Q: The target is a plasmid pRiA4b Orf3-like domain-containing protein from Massilia.

Target sequence: MSGIFTMVIECVGGRHFKEPYQFVLDVPVESTLGDLASYILGMLDFEDDDHLDEFYLANGTHGKKTWFTPDGEWDEDDAHVTDIRLSKIFPLPKHKKLYYFYDFGASWCFQITKQGRQTAALAANRYPCIVSETGAKPKEFGDNEDWD

Starting antibody Fv, each chain numbered sequentially: VH: DVQLQESGPSLVKPSQTLSLTCSVTGDSVTSGFWSWIRKFPGNRLEYMGYVVNKGIAGYNPSLKSRISITRDTSKNQYYLDLNSVTTEDTATYYCANENEFYWGQGTLVTVSA VL: DIVLTQSPATLSVTPGNSVSLSCRASQSKFYGYHWYQQKSHESPRLLIKYTSTRASGIPSRFRGRGRGTRFRLSINSVETEDFGMYFCQQQNPTISTFGGGTKLEIK

Computed backbone of the complex, before any changes:
């Protein structure tokens, strides 16, 4: 039976970021950082997935960044950072939070935290799944109110 | 271990209702997503629909006017009914559980006069 | 409705070589993506669940990756037992869909 992490994703920055926005996902613990990026972008309905992005650790939104490096030994298949599984990342180092930065022009930034302990998958659910959503989804390219 | 077994007629006449049974052992149909999927000649798979907790069902829109998926928890079975079949409904029909990804062996149903 | 487009339709490969099979979704949505192998006269066999997690008993030469609307199944050093049909599936809260399949055949 697969384990589940509950991930809290909060928009904390962006050129077009205007209002608080947060959502909570339940995802399999074997998900990779790349999977998590896809879930975030899919949840936000962002249409362009060829932009540069990165994951990093920091003490806060504007804290000093620490990029992921192999823990001395990555798999010899030269796995990328996005291949690292959530089960190997959490718990995070003391005082660190996980950030996802997307689209260097628009500078979207999302803070990611794990809520609670790992849980068991529920039979009534298919995963990944939305637990909650708060606030208005940001528009990737800002408001285009000229057309409406 | 969990097993799913399809049963029902192998030949159905056009305009009739195709009725299939999935018998489940090793798990309970009272919870989880229990679905029907079919494979046409030419290896195209089509998701038909599901039944989930409390008997709530969901159907592929292309089939919505003709399909019913139900269950009987006392027999640990769930069912497919497909009305008004045509020769285009000829396929191998599978039952499946989507939570643990179990599949039945499949049953070929031919729709022919 | 989500459409999954698999390419190529047929892929011929000499055993020992590596291949990559593509699955493209018509929309970027928050759903699970799965990969199946199906050989003649058999039920679909789950290879990869949730984009990148190998199913129990699946060899490490099978690897899934994906992001947004683009998903791939890689098979490193193809073995003779790997020939057959490959399908991607998008598992959706209401209706799941399957791609049209890729036939992997010996060159």
């Amino acid at each position: 039976m697969s384990g589940i992490f509950t991930m809290v994703i909060e928009c904390v920055g962006g050129r077009h970021f205007k209002e608080p926005y947060q959502f909570v996902l339940d995802v399999p613990v074997e998900s990779t950082l790349g999977d998590l990026a896809s879930y975030i972008l899919g949840m936000l309905d962002f249409e362009d997935d060829d932009h540069l992005d990165e994951f990093y650790l920091a003490n806060g939104t504007h804290g000093k960044k620490t990029w992921f490096t192999p823990d001395g030994e990555w798999d010899e298949d030269d796995a990328h950072v996005t291949d690292i599984r959530l089960s190997k990342i959490f718990p995070l180092p003391k005082h660190k939070k996980l950030y996802y930065f997307y689209d260097f022009g628009a500078s979207w930034c999302f803070q990611i935290t794990k809520q609670g302990r790992q849980t068991a998958a529920l039979a009534a659910n298919r995963y990944p799944c939305i637990v909650s959503e708060t606030g208005a989804k940001p528009k990737e390219f800002g408001d285009n109110e000229d057309w409406d | 271990d969990v097993q799913l077994q399809e049963s029902g007629p192998s030949l159905v006449k056009p305009s009739q209702t195709l009725s299939l049974t999935c018998s489940v052992t090793g798990d309970s149909v009272t919870s989880g997503f229990w679905s029907w999927i079919r494979k046409f000649p030419g290896n195209r798979l089509e998701y038909m629909g599901y039944v989930v907790n409390k008997g709530i069902a969901g159907y592929n829109p292309s089939l919505k006017s003709r399909i019913s998926i139900t269950r009987d928890t006392s027999k640990n079975q769930y069912y497919l009914d497909l009305n008004s079949v045509t020769t285009e409904d000829t396929a191998t029909y599978y039952c499946a559980n989507e939570n643990e990804f179990y599949w039945g062996q499949g049953t070929l149903v031919t729709v022919s006069a | 409705d989500i459409v999954l487009t698999q390419s190529p339709a047929t892929l011929s490969v000499t055993p020992g070589n590596s291949v990559s099979l593509s699955c493209r979704a018509s929309q970027s949505k928050f759903y699970g993506y799965h990969w199946y192998q199906q050989k003649s006269h058999e039920s679909p066999r789950l290879l990869i669940k949730y984009t990148s997690t190998r199913a129990s008993g699946i060899p490490s030469r099978f690897r899934g990756r994906g992001r947004g609307t683009r998903f791939r199944l890689s098979i490193n050093s193809v073995e003779t037992e790997d020939f057959g049909m490959y399908f991607c599936q998008q598992q959706n809260p209401t209706i799941s869909t399957f791609g049209g399949g890729t036939k992997l055949e010996i060159k």

A: Structures and binding effects here are inferred by computation, not observed.

Q: Assume VH Glu98Leu + VL Ser28Thr + VL Asn92Glu are introduced. Glu98 forms a salt bridge with target Arg126, Asn92's backbone hydrogen-bonds to that arginine, and Ser28 grazes the target around Gly42. Is binding predicted to drop?

A: Yes, sharply, and no reliable bound structure emerges. Losing the salt bridge may contribute, but the mutations can't be judged separately.

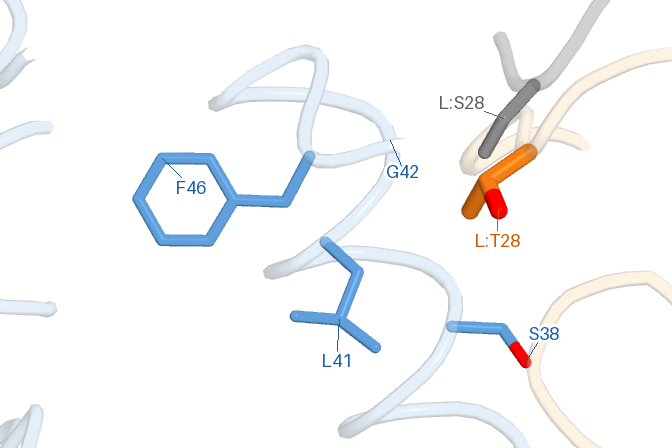
VL Ser28Thr near target Leu41, Gly42 and Phe46, with old side chains gray, new ones orange and target residues blue. Dashes in these pictures mark polar contacts in a single prediction; the text counts only contacts that most of the models share.

Q: Weaker or stronger: the binder with VH Phe33Trp + VH Asn99Gln + VL Tyr50Phe? Phe33 rests on target Ala124, Asn125 and Arg126, Asn99 hydrogen-bonds to that loop's backbone, and Tyr50 covers target Pro28, Tyr127 and Pro128.

A: Much weaker in the prediction, with no dependable placement. The larger VH side chains may crowd the loop.

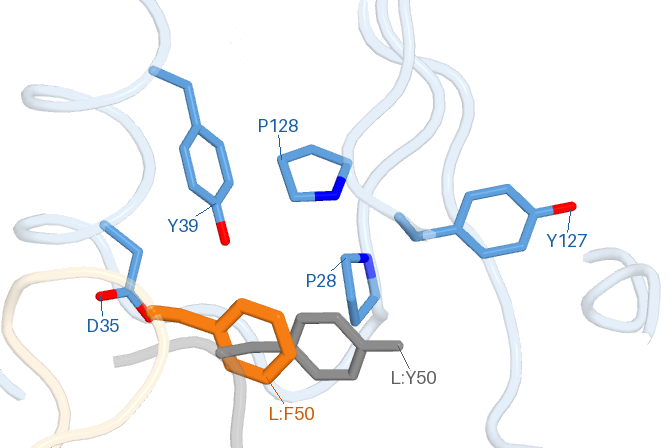
VL Tyr50Phe near target Pro28, Tyr127 and Pro128.

Q: Tell me whether VH Phe33Leu + VL Tyr50Gln + VL Thr94Val improves affinity. Phe33 and Tyr50 sit as just described, and Thr94 brushes target Arg126.

A: No, predicted affinity drops. Val94's backbone bonds to Arg126 and Gln50 bonds to the target Tyr127 backbone, but Gln50 leaves Pro128 and Leu33 leaves Asn125. Neighboring VH contacts go too. The new hydrogen bonds apparently don't replace the aromatic packing.

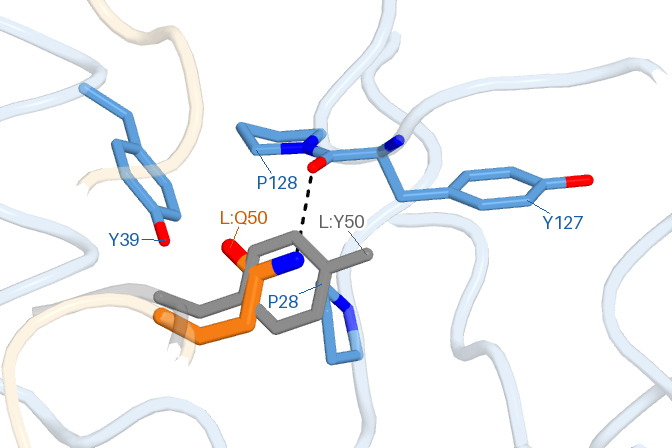
VL Tyr50Gln near target Pro28, Tyr127 and Pro128.

Q: What happens to affinity with VL Tyr31Phe + VL Pro93Tyr? Tyr31 skims target Tyr39 and Pro128, and Pro93's backbone bonds to target Arg126.

A: Predicted affinity falls. Phe31 sits much as before, while Tyr93 keeps the bond and adds contacts with target Cys129 and Ile130. Those contacts don't explain the decline, though proline's rigidity may have helped shape CDR-L3.

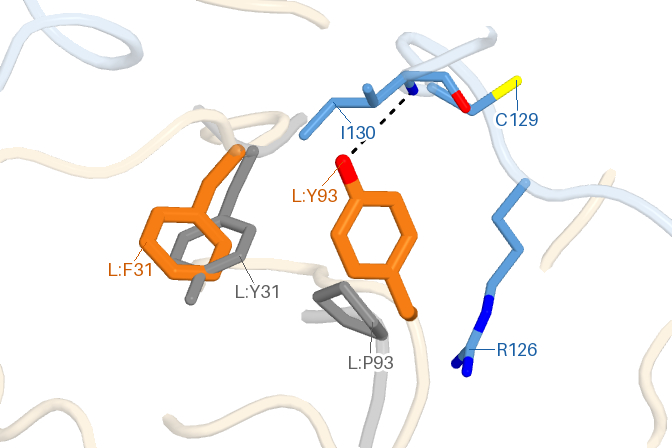
VL Pro93Tyr and VL Tyr31Phe, with target Arg126, Cys129 and Ile130.

Q: VH Gly32 lightly touches target Ala123. Does the VH Gly32Tyr variant bind less well than the best design so far?

A: Yes, less well, as modelled. Tyr32 leans on Ala123 and makes a backbone hydrogen bond with it, but VH Asn53 loses target Ala124. Bulk here may shift how the target loop sits.

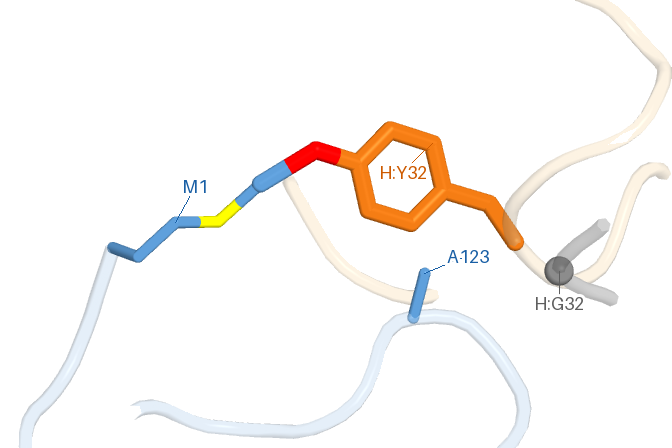
VH Gly32Tyr near target Met1 and Ala123.

Q: Assume VH Phe33Val + VH Tyr50Ile are introduced. Phe33 lies along target Ala124 to Arg126, and this Tyr50 just reaches Arg126. Is binding predicted to drop?

A: Yes, steeply, and the complex becomes uncertain. Swapping both rings for smaller, branched side chains probably leaves the arginine's loop poorly supported.

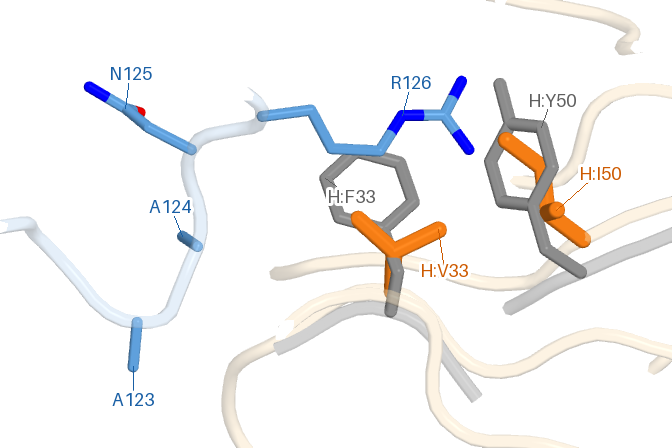
VH Phe33Val and VH Tyr50Ile near target Ala124, Asn125 and Arg126.

Q: Weaker or stronger: VH Tyr50Lys + VL Ser28Asn + VL Thr53Leu? The old residues make only glancing target contacts: Tyr50 with Arg126, Ser28 around Gly42, and Thr53 with Glu30 and Arg85.

A: Far weaker, by prediction, with no trustworthy binding arrangement. Lysine could repel Arg126, but the cause isn't isolated.

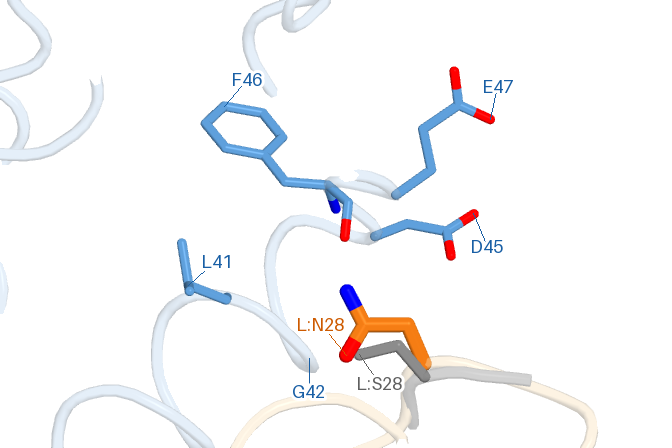
VL Ser28Asn, laid onto the earlier design's pose, near target Gly42, Asp45 and Phe46.

Q: Does VH Ser31Phe + VH Phe33Glu + VL Tyr50Trp improve affinity? Ser31 grazes target Ala123, Phe33 supports the adjoining residues, and Tyr50 lies across target Pro28, Tyr127 and Pro128.

A: No, computed affinity drops heavily, and the binder's position is unresolved. Glutamate might seem suited to Arg126, but it gives up a broad nonpolar face. Either new ring could also be responsible.

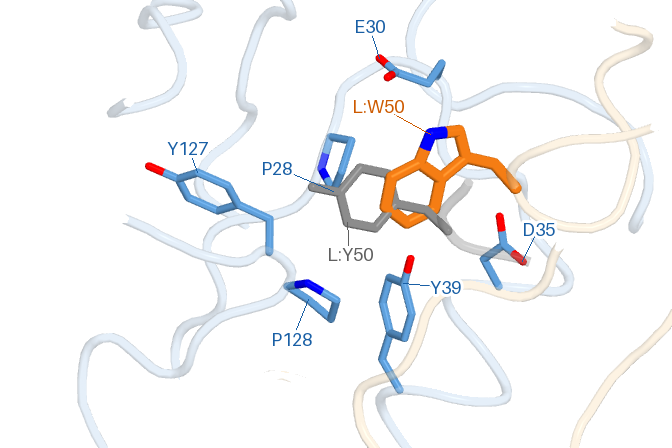
VL Tyr50Trp near target Pro28, Tyr127 and Pro128.

Q: What happens to affinity with VL Thr53Ile alone? Thr53 sits loosely beside target Glu30 and Arg85.

A: Predicted affinity rises greatly, making this the best design so far. Ile53 settles against target Pro28 and Glu30. It keeps threonine's branching but replaces the hydroxyl with hydrocarbon, which probably suits the proline ring and glutamate's nonpolar stem. The similar Leu53 appeared only with other mutations, so its own effect is unknown.

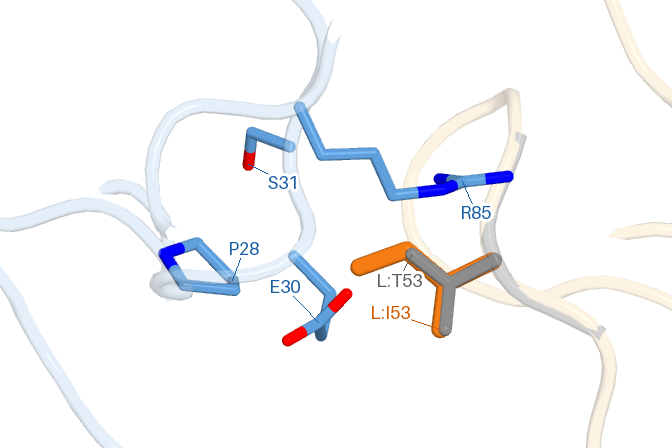
VL Thr53Ile near target Pro28, Glu30 and Arg85.

Q: With Ile53 kept, does the VH Ser31Asn + VL Thr51Ile variant bind less well? Ser31 brushes target Ala123, and Thr51 rests against target Asp35.

A: No, it's predicted to bind better, and both mutations carry forward. Asn31 stays peripheral, while Ile51 extends from Asp35 to Tyr39 on the same target helix. VL Arg67 also trades target Asp48 for Ala37, Leu41 and the Asp49 backbone. Added nonpolar packing is a plausible reason, though neither mutation appears alone.

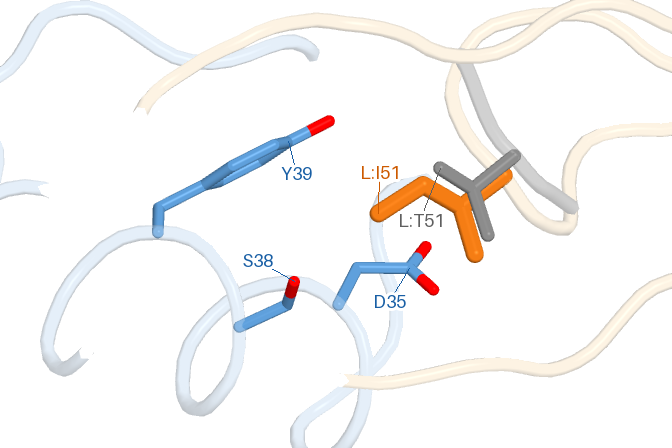
VL Thr51Ile near target Asp35, Ser38 and Tyr39.

Q: Assume VH Ile56Ser + VL Ile95Ser are introduced. Neither isoleucine touches the target consistently. Is binding predicted to drop?

A: No, it's predicted to stay about level, and neither is kept. Ser56 remains out of contact, and Ser95 only skims target Arg126. Both positions seem to lie outside the main interface.

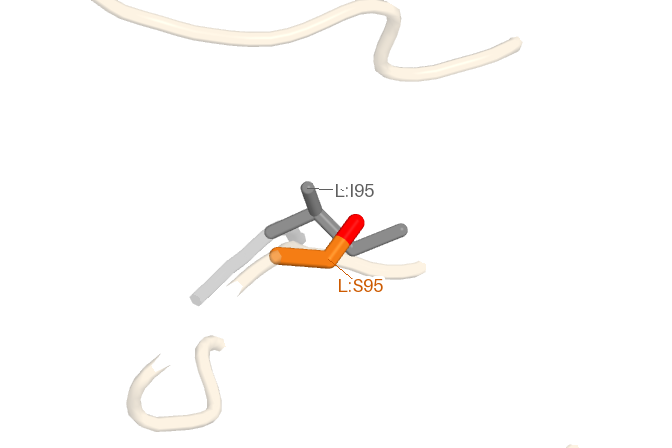
VL Ile95Ser, with no target residue close enough to draw.

Q: Weaker or stronger: VH Asn31Ser + VL Gly32Phe? Asn31 grazes target Ala123, and Gly32 grazes target Pro128.

A: Much weaker, as modelled. Ser31 stays marginal. Phe32 presses against target Tyr127 and Pro128, while VL Arg67 loses target Leu41 and Asp49, and VL Gly68 loses its bond to target Ser38. The ring may wedge the binder off that helix, although the VH reversion could contribute.

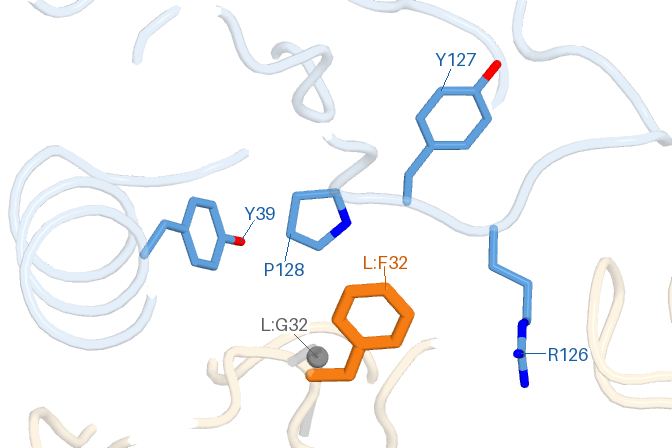
VL Gly32Phe near target Tyr39, Tyr127 and Pro128.

Q: Tell me whether VH Gly32Lys + VL Lys29Arg + VL Thr94Pro improves affinity. The old residues lightly touch target Ala123, Gly42 and Arg126, respectively.

A: No, predicted affinity drops. Arg29 and Pro94 remain peripheral. Lys32 leans on Ala123, but VH Phe33 loses target Asn125 and VH Asn53 loses target Ala124. That last loss also occurs with VH Gly32Tyr, suggesting that large side chains disturb this spot.

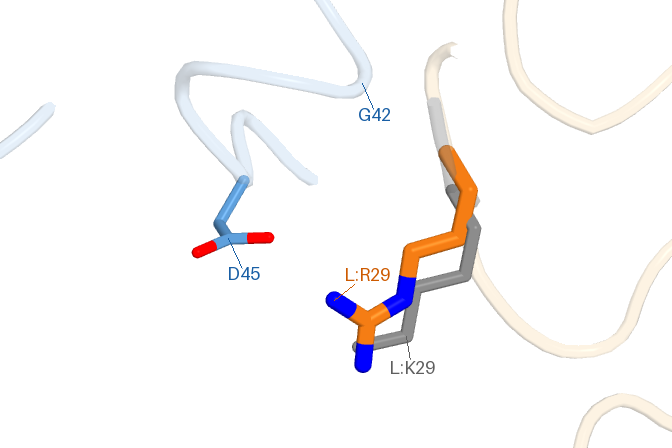
VL Lys29Arg near target Gly42 and Asp45.

Q: What happens to affinity with VH Phe33Leu + VL Phe30Tyr + VL Asn92Asp? Phe33 spans target Ala124 to Arg126, and Asn92 now only brushes Arg126. Phe30 nestles among target Leu25, Tyr39, Pro128, Cys129 and Ile130.

A: It's expected to fall. Leu33 again misses Asn125, and Asp92 forms no salt bridge. Tyr30 gains target Met43 but loses Leu25 and Cys129, perhaps because its hydroxyl fits poorly in a hydrophobic pocket. The individual shares are unclear.

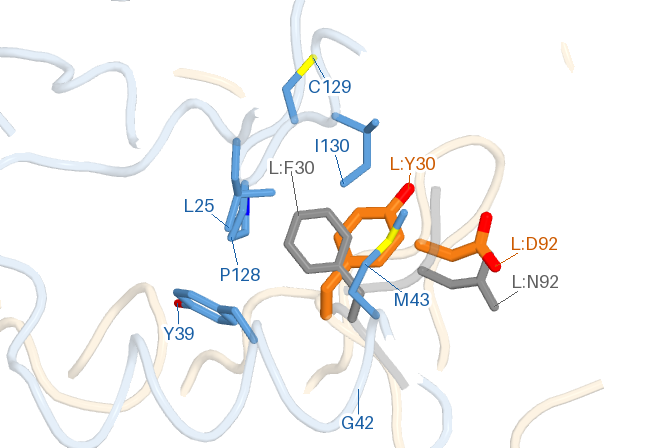
VL Phe30Tyr and VL Asn92Asp, with target Leu25, Tyr39, Met43 and Pro128.

Q: Does the VL Phe30Leu + VL Tyr31Ile + VL Gly32Ala variant bind less well than the best design so far? Phe30 fills that pocket, Tyr31 skims target Tyr39 and Pro128, and Gly32 skims Pro128.

A: No, it's predicted to bind better, and all three are kept. Leu30 retains the pocket contacts and adds target Met43, while Ile31 and Ala32 touch only lightly. VH Tyr47, VH Tyr50 and VL Asn92 engage target Arg126, though some contacts fade, including VL Ile53's with target Pro28. Leucine may fit the pocket more closely, but the credit belongs to the set.

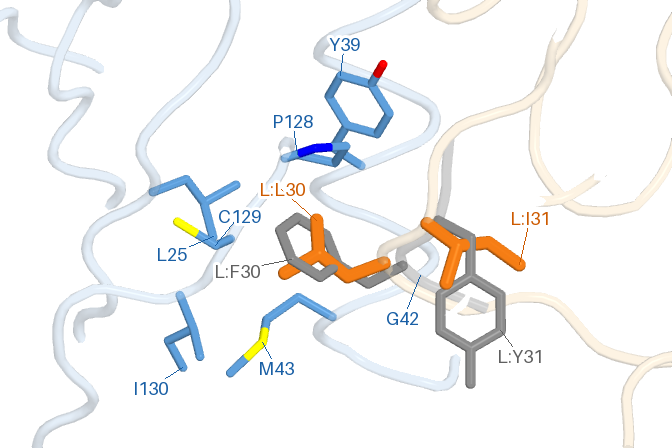
VL Phe30Leu and VL Tyr31Ile near target Leu25, Tyr39, Met43 and Pro128.

Q: Assume VL Ile31Val + VL Asn92Leu are introduced. Ile31 grazes target Tyr39 and Pro128, and Asn92's backbone bonds to target Arg126. Is binding predicted to drop?

A: No, it's predicted to hold roughly steady, and neither is kept. Val31 sits like isoleucine. Leu92, VH Tyr47 and VH Tyr50 loosen from Arg126, while VH Asn99 regains the target Asn125 backbone, possibly compensating.

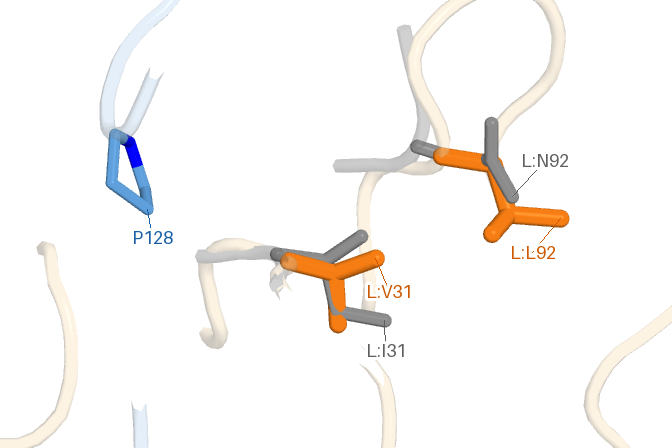
VL Ile31Val and VL Asn92Leu, with target Pro128.

Q: Which design is best overall?

A: The one carrying VH Ser31Asn + VL Phe30Leu + VL Tyr31Ile + VL Gly32Ala + VL Thr51Ile + VL Thr53Ile. It is predicted to bind far better than the start, with a confidently modelled interface.

Final sequence: VH: DVQLQESGPSLVKPSQTLSLTCSVTGDSVTNGFWSWIRKFPGNRLEYMGYVVNKGIAGYNPSLKSRISITRDTSKNQYYLDLNSVTTEDTATYYCANENEFYWGQGTLVTVSA VL: DIVLTQSPATLSVTPGNSVSLSCRASQSKLIAYHWYQQKSHESPRLLIKYISIRASGIPSRFRGRGRGTRFRLSINSVETEDFGMYFCQQQNPTISTFGGGTKLEIK

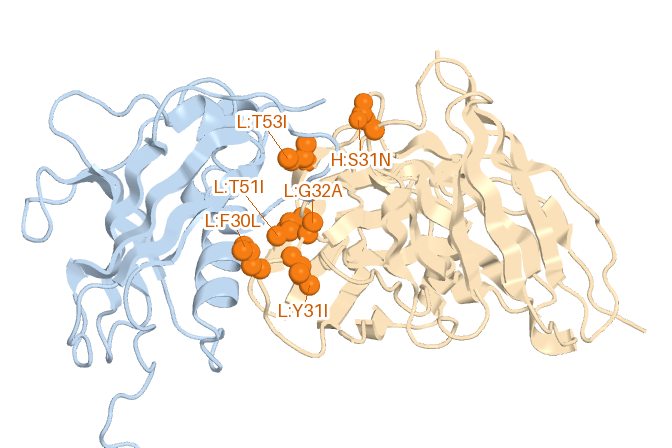
The final complex, target pale blue and binder pale orange, with side chains that differ from the start as orange spheres.

Q: What does this target want from a binder?

A: The predictions favor aliphatic side chains at VL 53 beside target Glu30, at VL 51 against target Asp35 and Tyr39, and at VL 30 in the pocket around target Leu25, Met43 and Ile130. Only Ile53's benefit is shown in isolation.

They also favor surrounding target Arg126 with the rings of VH Phe33 and VH Tyr50, the charge of VH Glu98 and the CDR-L3 backbone, while VL Tyr50 covers target Pro28 and Tyr127. VL framework arginines 63, 65, 67 and 70 pair with target Asp83, Asp53 and Asp50, though no variant tests them.

The predictions disfavor bulk at position 32 of either chain and, on evidence from combined mutations, replacing VH Phe33, VH Tyr50 or VL Tyr50. A new contact is no guarantee of better predicted binding, especially when it displaces existing ones.